The target is a shikimate kinase from the archaeal group Nitrososphaerota, an enzyme of the pathway that supplies aromatic amino acids. The site is a largely helical surface where leucines, isoleucines and alanines lie among charged side chains. The binder is a 78-residue miniprotein that meets it with two helices.

Target sequence: MVRRGVGEAHGAVSIINAISTGFGGALGIDFYTRAYVEVVEGGETMLVNKDSVGDDSLVKEVVRTVSELAGVKGLGFRVTTQSDIPIAVGLKSSSSAAVSVGLAVLDALGETADIGAFLAAVAEASQRSGVSITGAIDDAAACMLGGIVLTDNYGRKILRHEAVDQDLAVVILIPAEKTYTKSFRRETLAPIRDLVMEAFKIAERRDYWRAMTLNGLLHAAALNLPTRPIIDALSAGALGAGVTGTGPAIAAITTQEYVEPVSAALSKHGKNIVVKRVVNPPTDGHDRHIKLG

Starting binder: MRLTEAELRQRRREYRIGRRLLRREQAIARAYLRSPRGQSPRFRRNLGGVLDELRELSAAIDRAIREVERELRRVRRR

Predicted structure:
């Protein structure tokens, strides 16, 4: 037992939001979360810096499920997280925190885990803490592995994992703080459920950026978020654009040539523009505690 | 599996809302395609393709509504 551990994860954006159908798609991007853990014998886990990513309930559940996966009971951890992911705007900060904490726990225990079992443990923690209805395996897998992932979240399965061969950027509009307070109810997405499933089928045919755009337009409509920024990004040359997660952030994927025009188009709708790169697998930096199949 | 009359009515309400949301998005996309703002051929292909997909979804939801209405008539026959 090493007693201290470090774990790392990236961020992600949605290709297909999984909430209404249970089927998801996500794309890894070069945001960064790092988690530090220290064993506390006698069993109580705590998140030291609550103003970072993650919350107490999620962190406690991740520690529990990953410790159990590793065959260890009765240990708590002192947990610290650091991240550059904007919180609660659809950029997957909770999944990034869950993955990084889980990897830090494995590191502190000196243990390894099968990738499928690890992601299932993270999904269970996300559901039990109330952070995710579906377990968010698409988001967790994208944050851990990079690339494009398609998932069956309730089935706990990765259906596809692929690299993005092009050198692509993601231009992100993060709206002003007033729009962050829009509440979300699961019933709000019921009218688009079957339409989102059709968008998922488009992603299954590898038309990822069209699927992302359809998903984004459907969620903008259902959640009463602006459609105009999405269309403006496409008009400026984006390959795809949409609401990520339940928003309010708008993500637009594009080639390097079009980063500036797309950024300019989105800046009409808010000052906070962030440009990120796609994170691809396999990268140097696969966590040594995860066994791939 | 058979749906109850109440479940069929709920599904019909949801489809009708979805259709209205979808038509709103189509109208916005069409208005953009009419704009003569020096749009690139890539933009016109991309948004045109998205609009084609939105039309396909509209046809699918119209079929779904007709099916629900058919099932409602069947259930309402005593």
């Amino acid at each position: 037992m090493v007693r201290r551990g470090v774990g790392e994860a990236h961020g992600a954006v949605s290709i297909i939001n999984a909430i209404s159908t249970g089927f998801g798609g996500a794309l890894g991007i070069d945001f960064y979360t790092r988690a530090y853990v220290e064993v506390v014998e006698g069993g109580e886990t705590m998140l030291v810096n609550k103003d970072s990513v993650g919350d107490d309930s999620l962190v406690k559940e991740v520690v529990r499920t990953v410790s159990e996966l590793a065959g260890v009971k009765g240990l708590g951890f002192r947990v610290t997280t650091q991240s550059d992911i904007p919180i609660a705007v659809g950029l997957k900060s909770s999944s990034s925190a869950a993955v990084s904490v889980g990897l830090a726990v494995l590191d502190a225990l000196g243990e390894t885990a099968d990738i499928g079992a690890f992601l299932a443990a993270v999904a269970e923690a996300s559901q039990r803490s109330g952070v995710s209805i579906t377990g968010a395996i698409d988001d967790a897998a994208a944050c851990m592995l990079g690339g494009i992932v398609l998932t069956d979240n309730y089935g706990r399965k990765i259906l596809r994992h692929e690299a993005v061969d092009q050198d692509l950027a993601v231009v992100i509009l993060i709206p002003a703080e007033k729009t962050y307070t829009k509440s979300f109810r699961r019933e709000t997405l019921a009218p688009i459920r079957d339409l989102v499933m059709e968008a998922f089928k488009i992603a299954e045919r590898r038309d990822y950026w069209r699927a992302m755009t359809l998903n984004g337009l459907l969620h903008a409509a259902a959640l009463n978020l602006p459609t105009r920024p999405i269309i403006d990004a496409l008009s400026a040359g984006a390959l795809g654009a949409g609401v990520t997660g339940t928003g309010p952030a708008i993500a637009a994927i594009t080639t390097q040539e079009y980063v500036e025009p797309v950024s300019a188009a989105l800046s009409k709708h808010g000052k906070n523009i962030v440009v990120k790169r796609v994170v691809n697998p396999p990268t140097d930096g696969h966590d040594r505690h995860i066994k791939l199949g | 599996m058979r749906l109850t009359e109440a479940e069929l009515r709920q599904r019909r309400r949801e489809y009708r809302i979805g259709r209205r949301l979808l038509r709103r998005e189509q109208a916005i996309a069409r208005a953009y395609l009419r704009s003569p703002r020096g749009q690139s051929p890539r933009f016109r292909r991309n948004l045109g393709g998205v609009l084609d997909e939105l039309r396909e979804l509209s046809a699918a939801i119209d079929r779904a509504i007709r099916e629900v209405e058919r099932e409602l008539r069947r259930v309402r026959r005593r």

All structures and binding effects here are model predictions, not experimental findings. Each step changes the baseline, meaning the best design so far, and is judged against it.

## Step 1: V50M+L57G

The predicted effect of V50M+L57G on binding is strongly negative. In the baseline's second helix, Val50 rests against target Thr213, and Leu57 against target Leu195 and Glu198. The variant cannot be placed reliably on the target. Methionine may crowd its site, while glycine removes a packing side chain and tends to loosen helices. Neither change is kept.

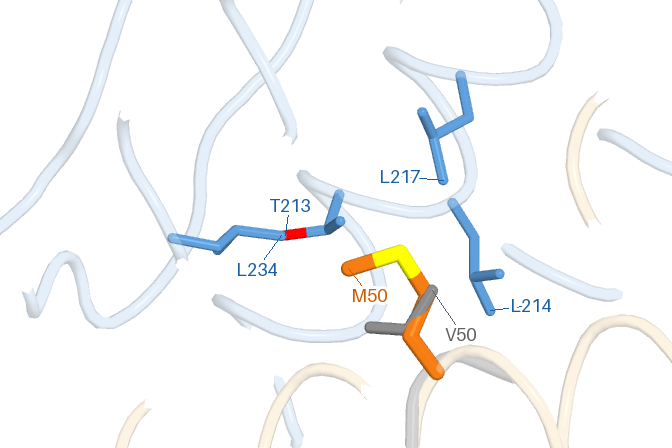
V50M overlaid on the baseline pose, with the old side chain gray, the new one orange, and target Thr213, Leu214, Leu217 and Leu234 blue. Here and below, any dashes link polar atoms that lie close in one sampled model; only those that persist from model to model count as bonds in the text.

## Step 2: I28E

Were the binder to take on I28E, the expected result would be a loss of binding. Ile28, in the first helix, packs against target Thr227, whereas glutamate hydrogen-bonds to it. Binder Glu25 gives up its own hold on Thr227 and meets target Leu217, and binder Leu47 leaves target Ile231. The new bond apparently does not repay these losses, so Ile28 stays.

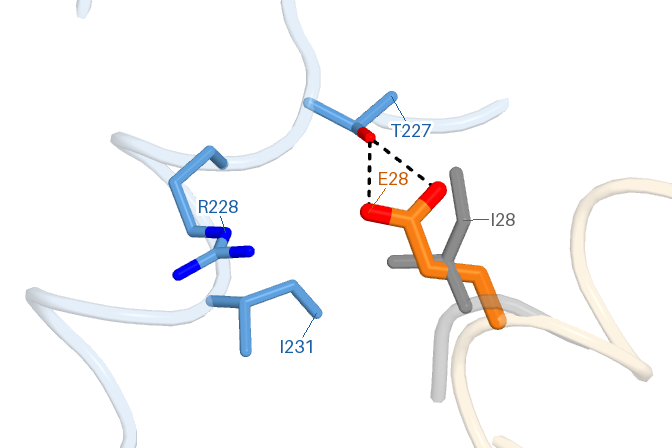
I28E with target Thr227, Arg228 and Ile231.

## Step 3: G49R

What G49R is predicted to do to binding is weaken it. Gly49, in the second helix, only grazes target Arg210. Arginine puts a second positive charge beside that residue, and binder Glu53 loses contact with target Ile202. Repulsion is a plausible cause, and the glycine stays.

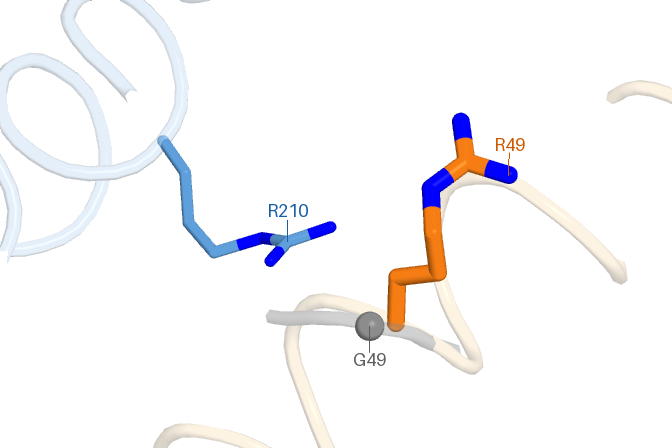
G49R with target Arg210.

## Step 4: I28H+F43L

The I28H+F43L variant is assessed next, and its computed binding is weaker than the baseline's. His28 hardly reaches target Thr227, and binder Glu25 again lets go of that residue. In the second helix, Leu43 keeps phenylalanine's contacts with target Leu234 and Ser235, so suspicion falls more on the histidine, though the changes are not separated. Despite a new salt bridge from binder Arg37 to target Asp232, the baseline stands.

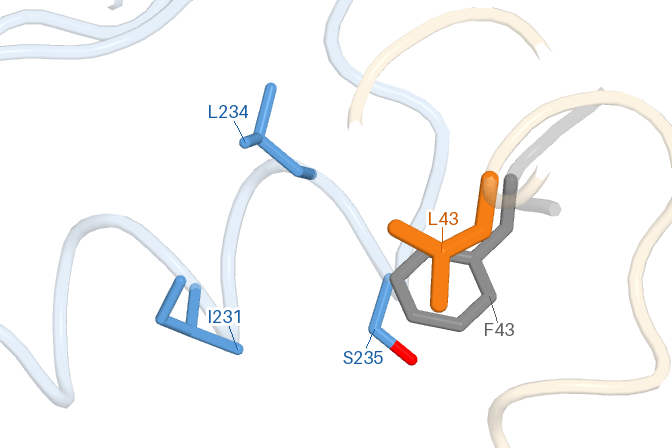
F43L with target Ile231, Leu234 and Ser235.

## Step 5: E14G+V50L

The modelled effect of E14G+V50L on binding is strongly negative. In the baseline, first-helix Glu14 lies against target Ala190, and Val50 against target Thr213. The variant has no dependable pose from which to read contacts. Glycine may destabilize the helix, or leucine may fit poorly where valine sits. Both are dropped.

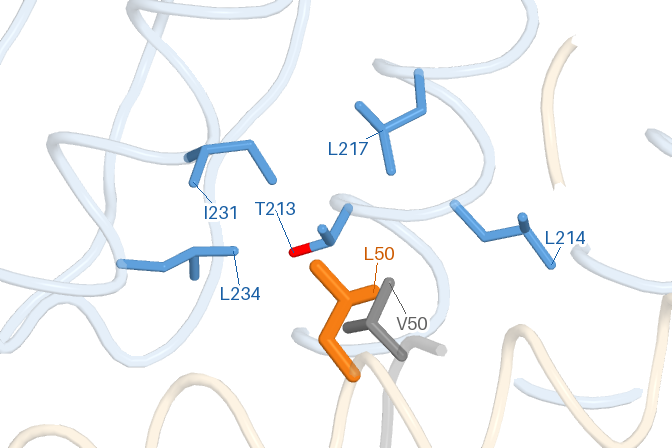
V50L with target Thr213, Leu214, Leu217, Ile231 and Leu234.

## Step 6: L3M

Were the binder to adopt L3M, predicted binding would be essentially unchanged. Position 3 lies in the binder's N-terminal loop, where neither side chain makes lasting contact with the target. Leu3 stays.

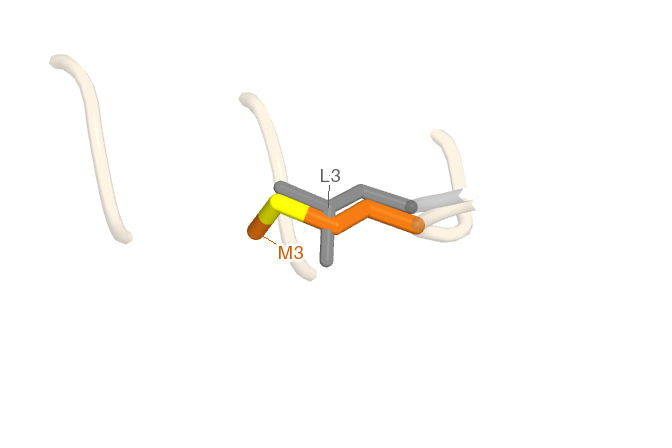
L3M, with no target residue near enough to draw.

## Step 7: R24K

What R24K does to modelled binding is leave it about as it is. Arg24, in the first helix, skims target Ala221, and lysine skims target Asn224 instead. Binder Glu25 also picks up target Leu217. Exchanging one positive residue for another at the interface's edge seems to matter little, and Arg24 stays.

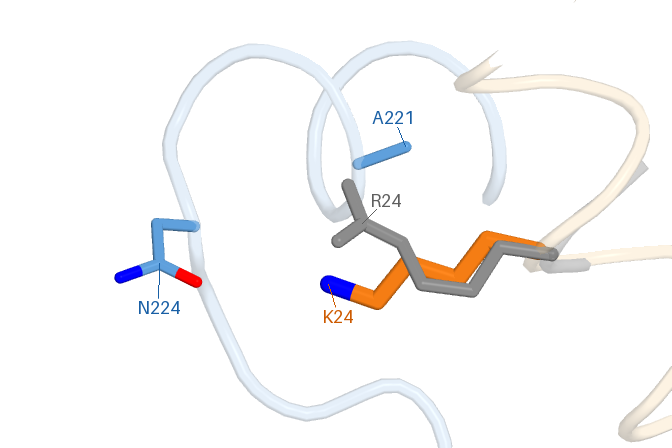
R24K with target Ala221 and Asn224.

## Step 8: Y15L+G18L

Here the variant is Y15L+G18L, and its predicted binding is far weaker than the baseline's. In the first helix, Tyr15 lies against target Asp194 and hydrogen-bonds to it, while Gly18 lightly touches target Pro191 and Leu195. No trustworthy pose emerges for the variant. A leucine side chain cannot make tyrosine's bond, and bulk at position 18 might push the helix away. Both changes are discarded.

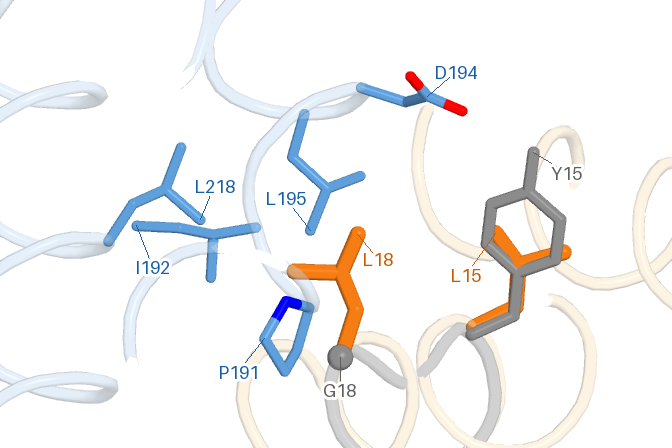
Y15L+G18L overlaid on the baseline pose, with target Pro191, Ile192, Asp194, Leu195 and Leu218.

## Step 9: E14V+G49Q

The computed effect of E14V+G49Q on binding is strongly negative. Binder position 14 trades target Ala190 for Pro191, and Gln49, like glycine, only brushes target Arg210. Binder Arg11 no longer sits near target Arg193, which should if anything ease repulsion. These contacts do not explain so large a loss. The baseline is retained.

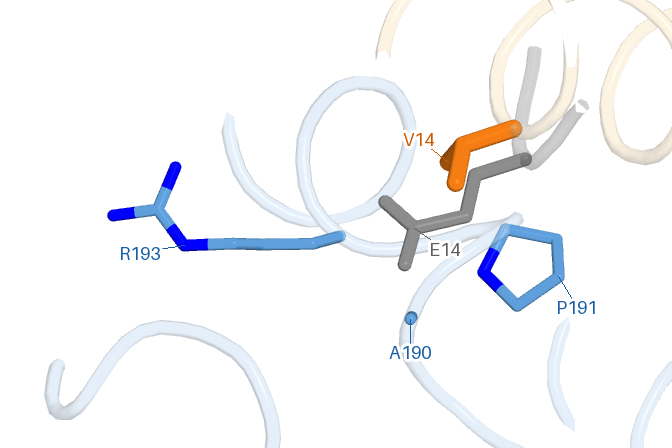
E14V with target Ala190, Pro191 and Arg193.

## Step 10: R24L+V50I

Were the binder to take on R24L+V50I, a large loss of binding would be expected. Binder Arg24 has only a glancing contact with target Ala221 to lose, while Val50 sits against target Thr213. The variant's placement is uncertain, as in both earlier pairs that enlarge Val50. This suggests a tight space, though a second change clouds each case. Neither is carried forward.

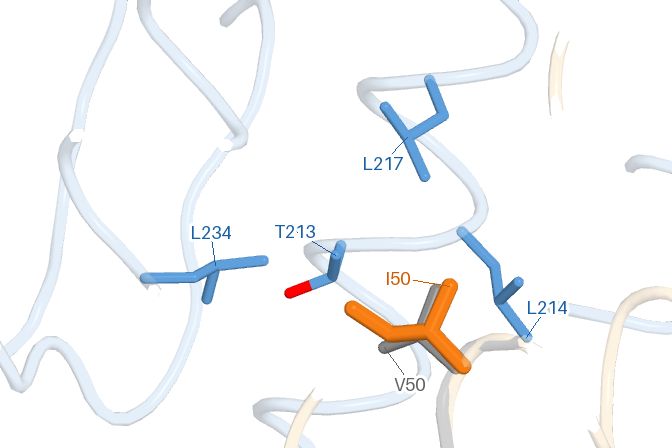
V50I overlaid on the baseline pose, with target Thr213, Leu214, Leu217 and Leu234.

## Step 11: R2P

What R2P does to predicted binding is leave it much the same. Neither residue steadily engages the target. Proline can disrupt a helix, but is probably harmless in the binder's terminal loop. Arg2 stays.

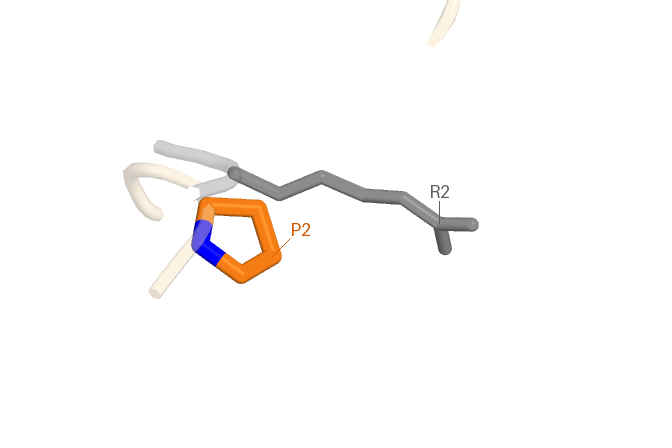
R2P, with no target residue near enough to draw.

## Step 12: I28T+L54F

The variant under assessment is I28T+L54F, and its modelled binding is weaker than the baseline's. In the second helix, Phe54 keeps leucine's contact with target Leu214 and adds Leu217. However, the smaller Thr28 scarcely meets target Thr227, and binder Glu25 and Leu47 stop packing against target Thr227 and Ile231, respectively. This echoes the other replacements of Ile28, but phenylalanine's own effect is unresolved. Both are dropped.

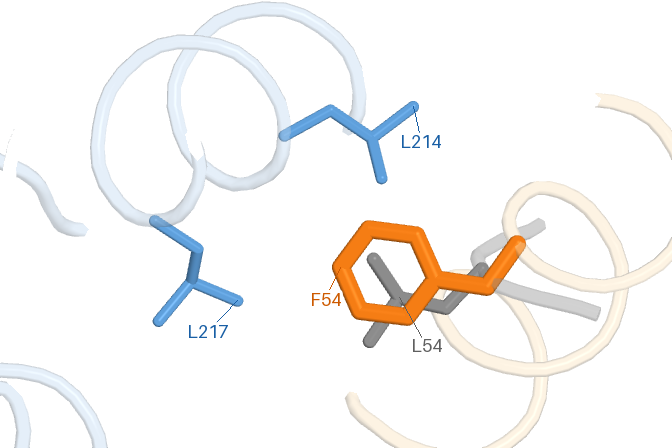
L54F with target Leu214 and Leu217.

## Step 13: R37L+L57F

The predicted effect of R37L+L57F on binding is positive. Binder Phe57 keeps leucine's contacts with target Leu195 and Glu198 and extends to Ala199, Ile202 and Leu214, a nonpolar patch suited to a broad ring. Position 37, in the loop between the binder's helices, has no stable contact before or after. Elsewhere, binder Arg24 settles against target Ala221 and binder Asn46 hydrogen-bonds to the backbone of target Leu239, while binder Leu47 loses its packing against target Ile231.

Fuller packing by the ring is a likely explanation, but neither change is tested alone. Both enter the new baseline.

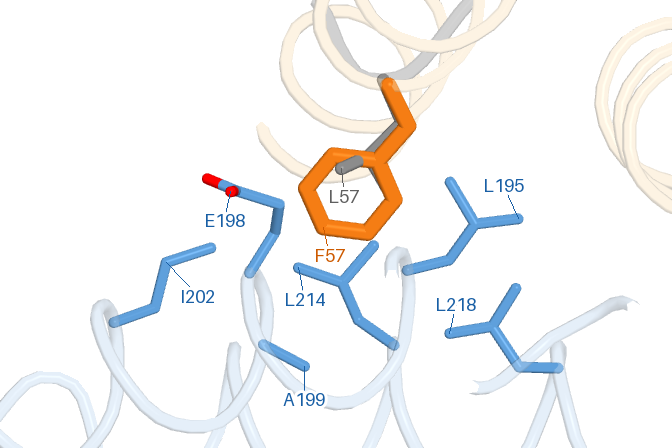
L57F with target Leu195, Glu198, Ala199, Ile202, Leu214 and Leu218.

## Step 14: I61T

Were the binder to add I61T, the result would be an improvement in predicted binding. Ile61, a turn beyond Phe57, packs against target Leu195, which the smaller, more polar threonine only grazes. Farther off, binder Leu37 now rests on target Ser235. The local contacts do not explain the gain, though less bulk might let the binder settle differently. Thr61 joins the baseline.

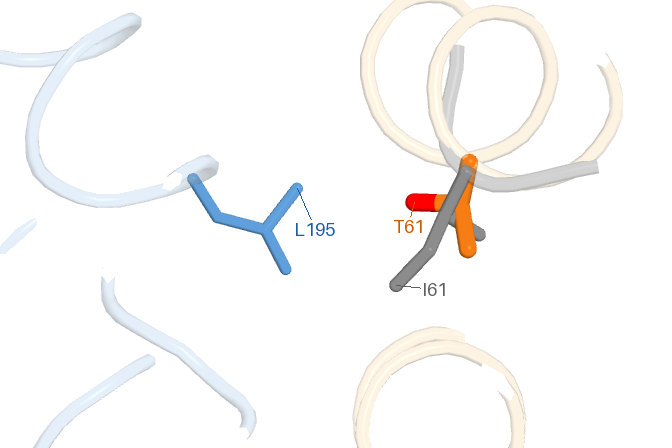
I61T with target Leu195.

## Step 15: A60M

What A60M does to computed binding is leave it roughly level. Ala60, in the second helix, has no consistent partner, whereas methionine reaches target Asp194, Leu195 and Glu198. Laying a flexible, nonpolar chain across a partly charged surface may cost as much as it earns. Ala60 stays.

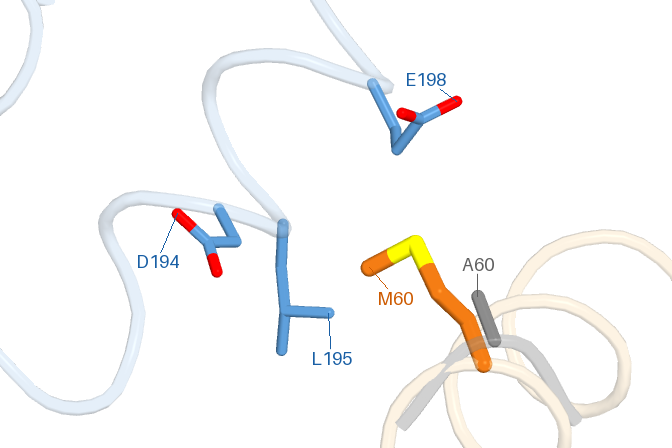
A60M with target Asp194, Leu195 and Glu198.

## Step 16: G18L+Y32K

It is G18L+Y32K that is assessed here, and its predicted binding is far weaker than the baseline's. In the first helix, Gly18 just touches target Pro191, while Tyr32 packs against target Ile231 and hydrogen-bonds to Asp232. The variant yields no reliable pose. Lysine could in principle pair with the aspartate, but lacks tyrosine's ring, and Leu18 is again a suspect for crowding. Neither is kept.

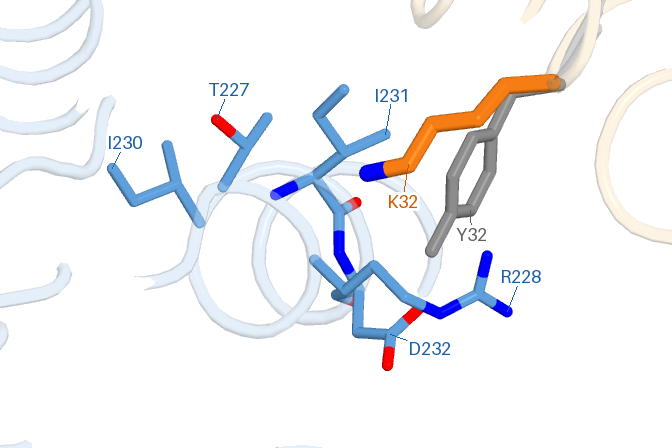
Y32K overlaid on the baseline pose, with target Thr227, Arg228, Ile230, Ile231 and Asp232.

## Step 17: E14G+L47F

The expected effect of E14G+L47F on binding is strongly negative. In the second helix, Phe47 packs against target Ile231 and Leu234, which leucine only brushes. But binder Glu14 by now both contacts target Ala190 and forms a salt bridge with Arg193, and glycine replaces these with a faint touch on Pro191. Binder Asn46 also loses its bond to target Leu239, while binder Arg42 gains packing against target Gly237. Every variant lacking Glu14 fares far worse, which implicates that residue without isolating it. The baseline stands.

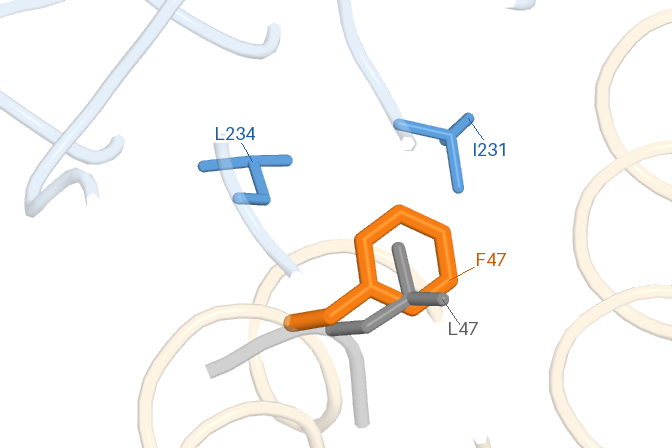
L47F with target Ile231 and Leu234.

## The resulting design

The best design carries R37L+L57F+I61T. It is predicted to bind far better than the starting binder, and its interface is modelled with confidence.

Final binder: MRLTEAELRQRRREYRIGRRLLRREQAIARAYLRSPLGQSPRFRRNLGGVLDELREFSAATDRAIREVERELRRVRRR

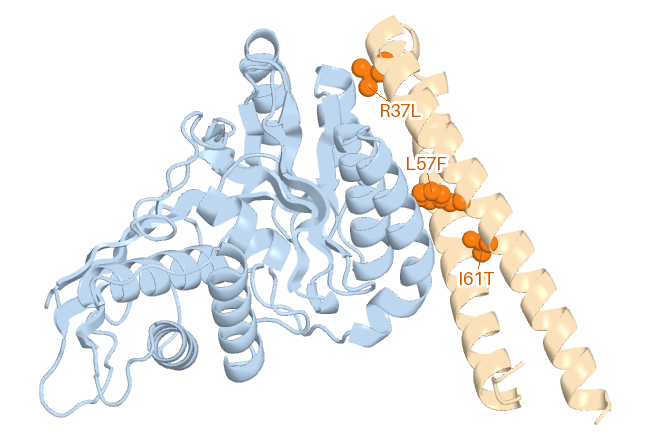
The final complex, with the target pale blue, the binder pale orange, and the side chains from R37L+L57F+I61T as orange spheres.

## What this target wants

The predictions favor a closely fitted nonpolar core. On the binder's second helix, that means an aromatic ring at position 57 among target Leu195, Ile202 and Leu214, supported by Leu54, a compact Val50 against target Thr213, and Phe43 beside target Ile231 and Leu234. Threonine is preferred to isoleucine at position 61. The first helix contributes nonpolar Ile17, Leu21, Leu22 and Ile28, and the loop adds Leu37.

Around that core, the favored design makes matched polar contacts: binder Glu14 with target Arg193, Tyr15 with target Asp194, Glu25 with target Thr227, and Tyr32 with target Asp232. Binder Arg42 and Asn46 hydrogen-bond to the target backbone from Gly237 to Leu239.

The predictions argue against a polar residue at binder position 28 and against arginine at 49, beside target Arg210. On the weaker evidence of paired changes, they also discourage enlarging binder Gly18 or Val50 and replacing Glu14 or either interface tyrosine. Extra contact alone is not enough, as methionine at position 60 shows: the predictions favor side chains that suit the local surface and leave neighboring interactions intact.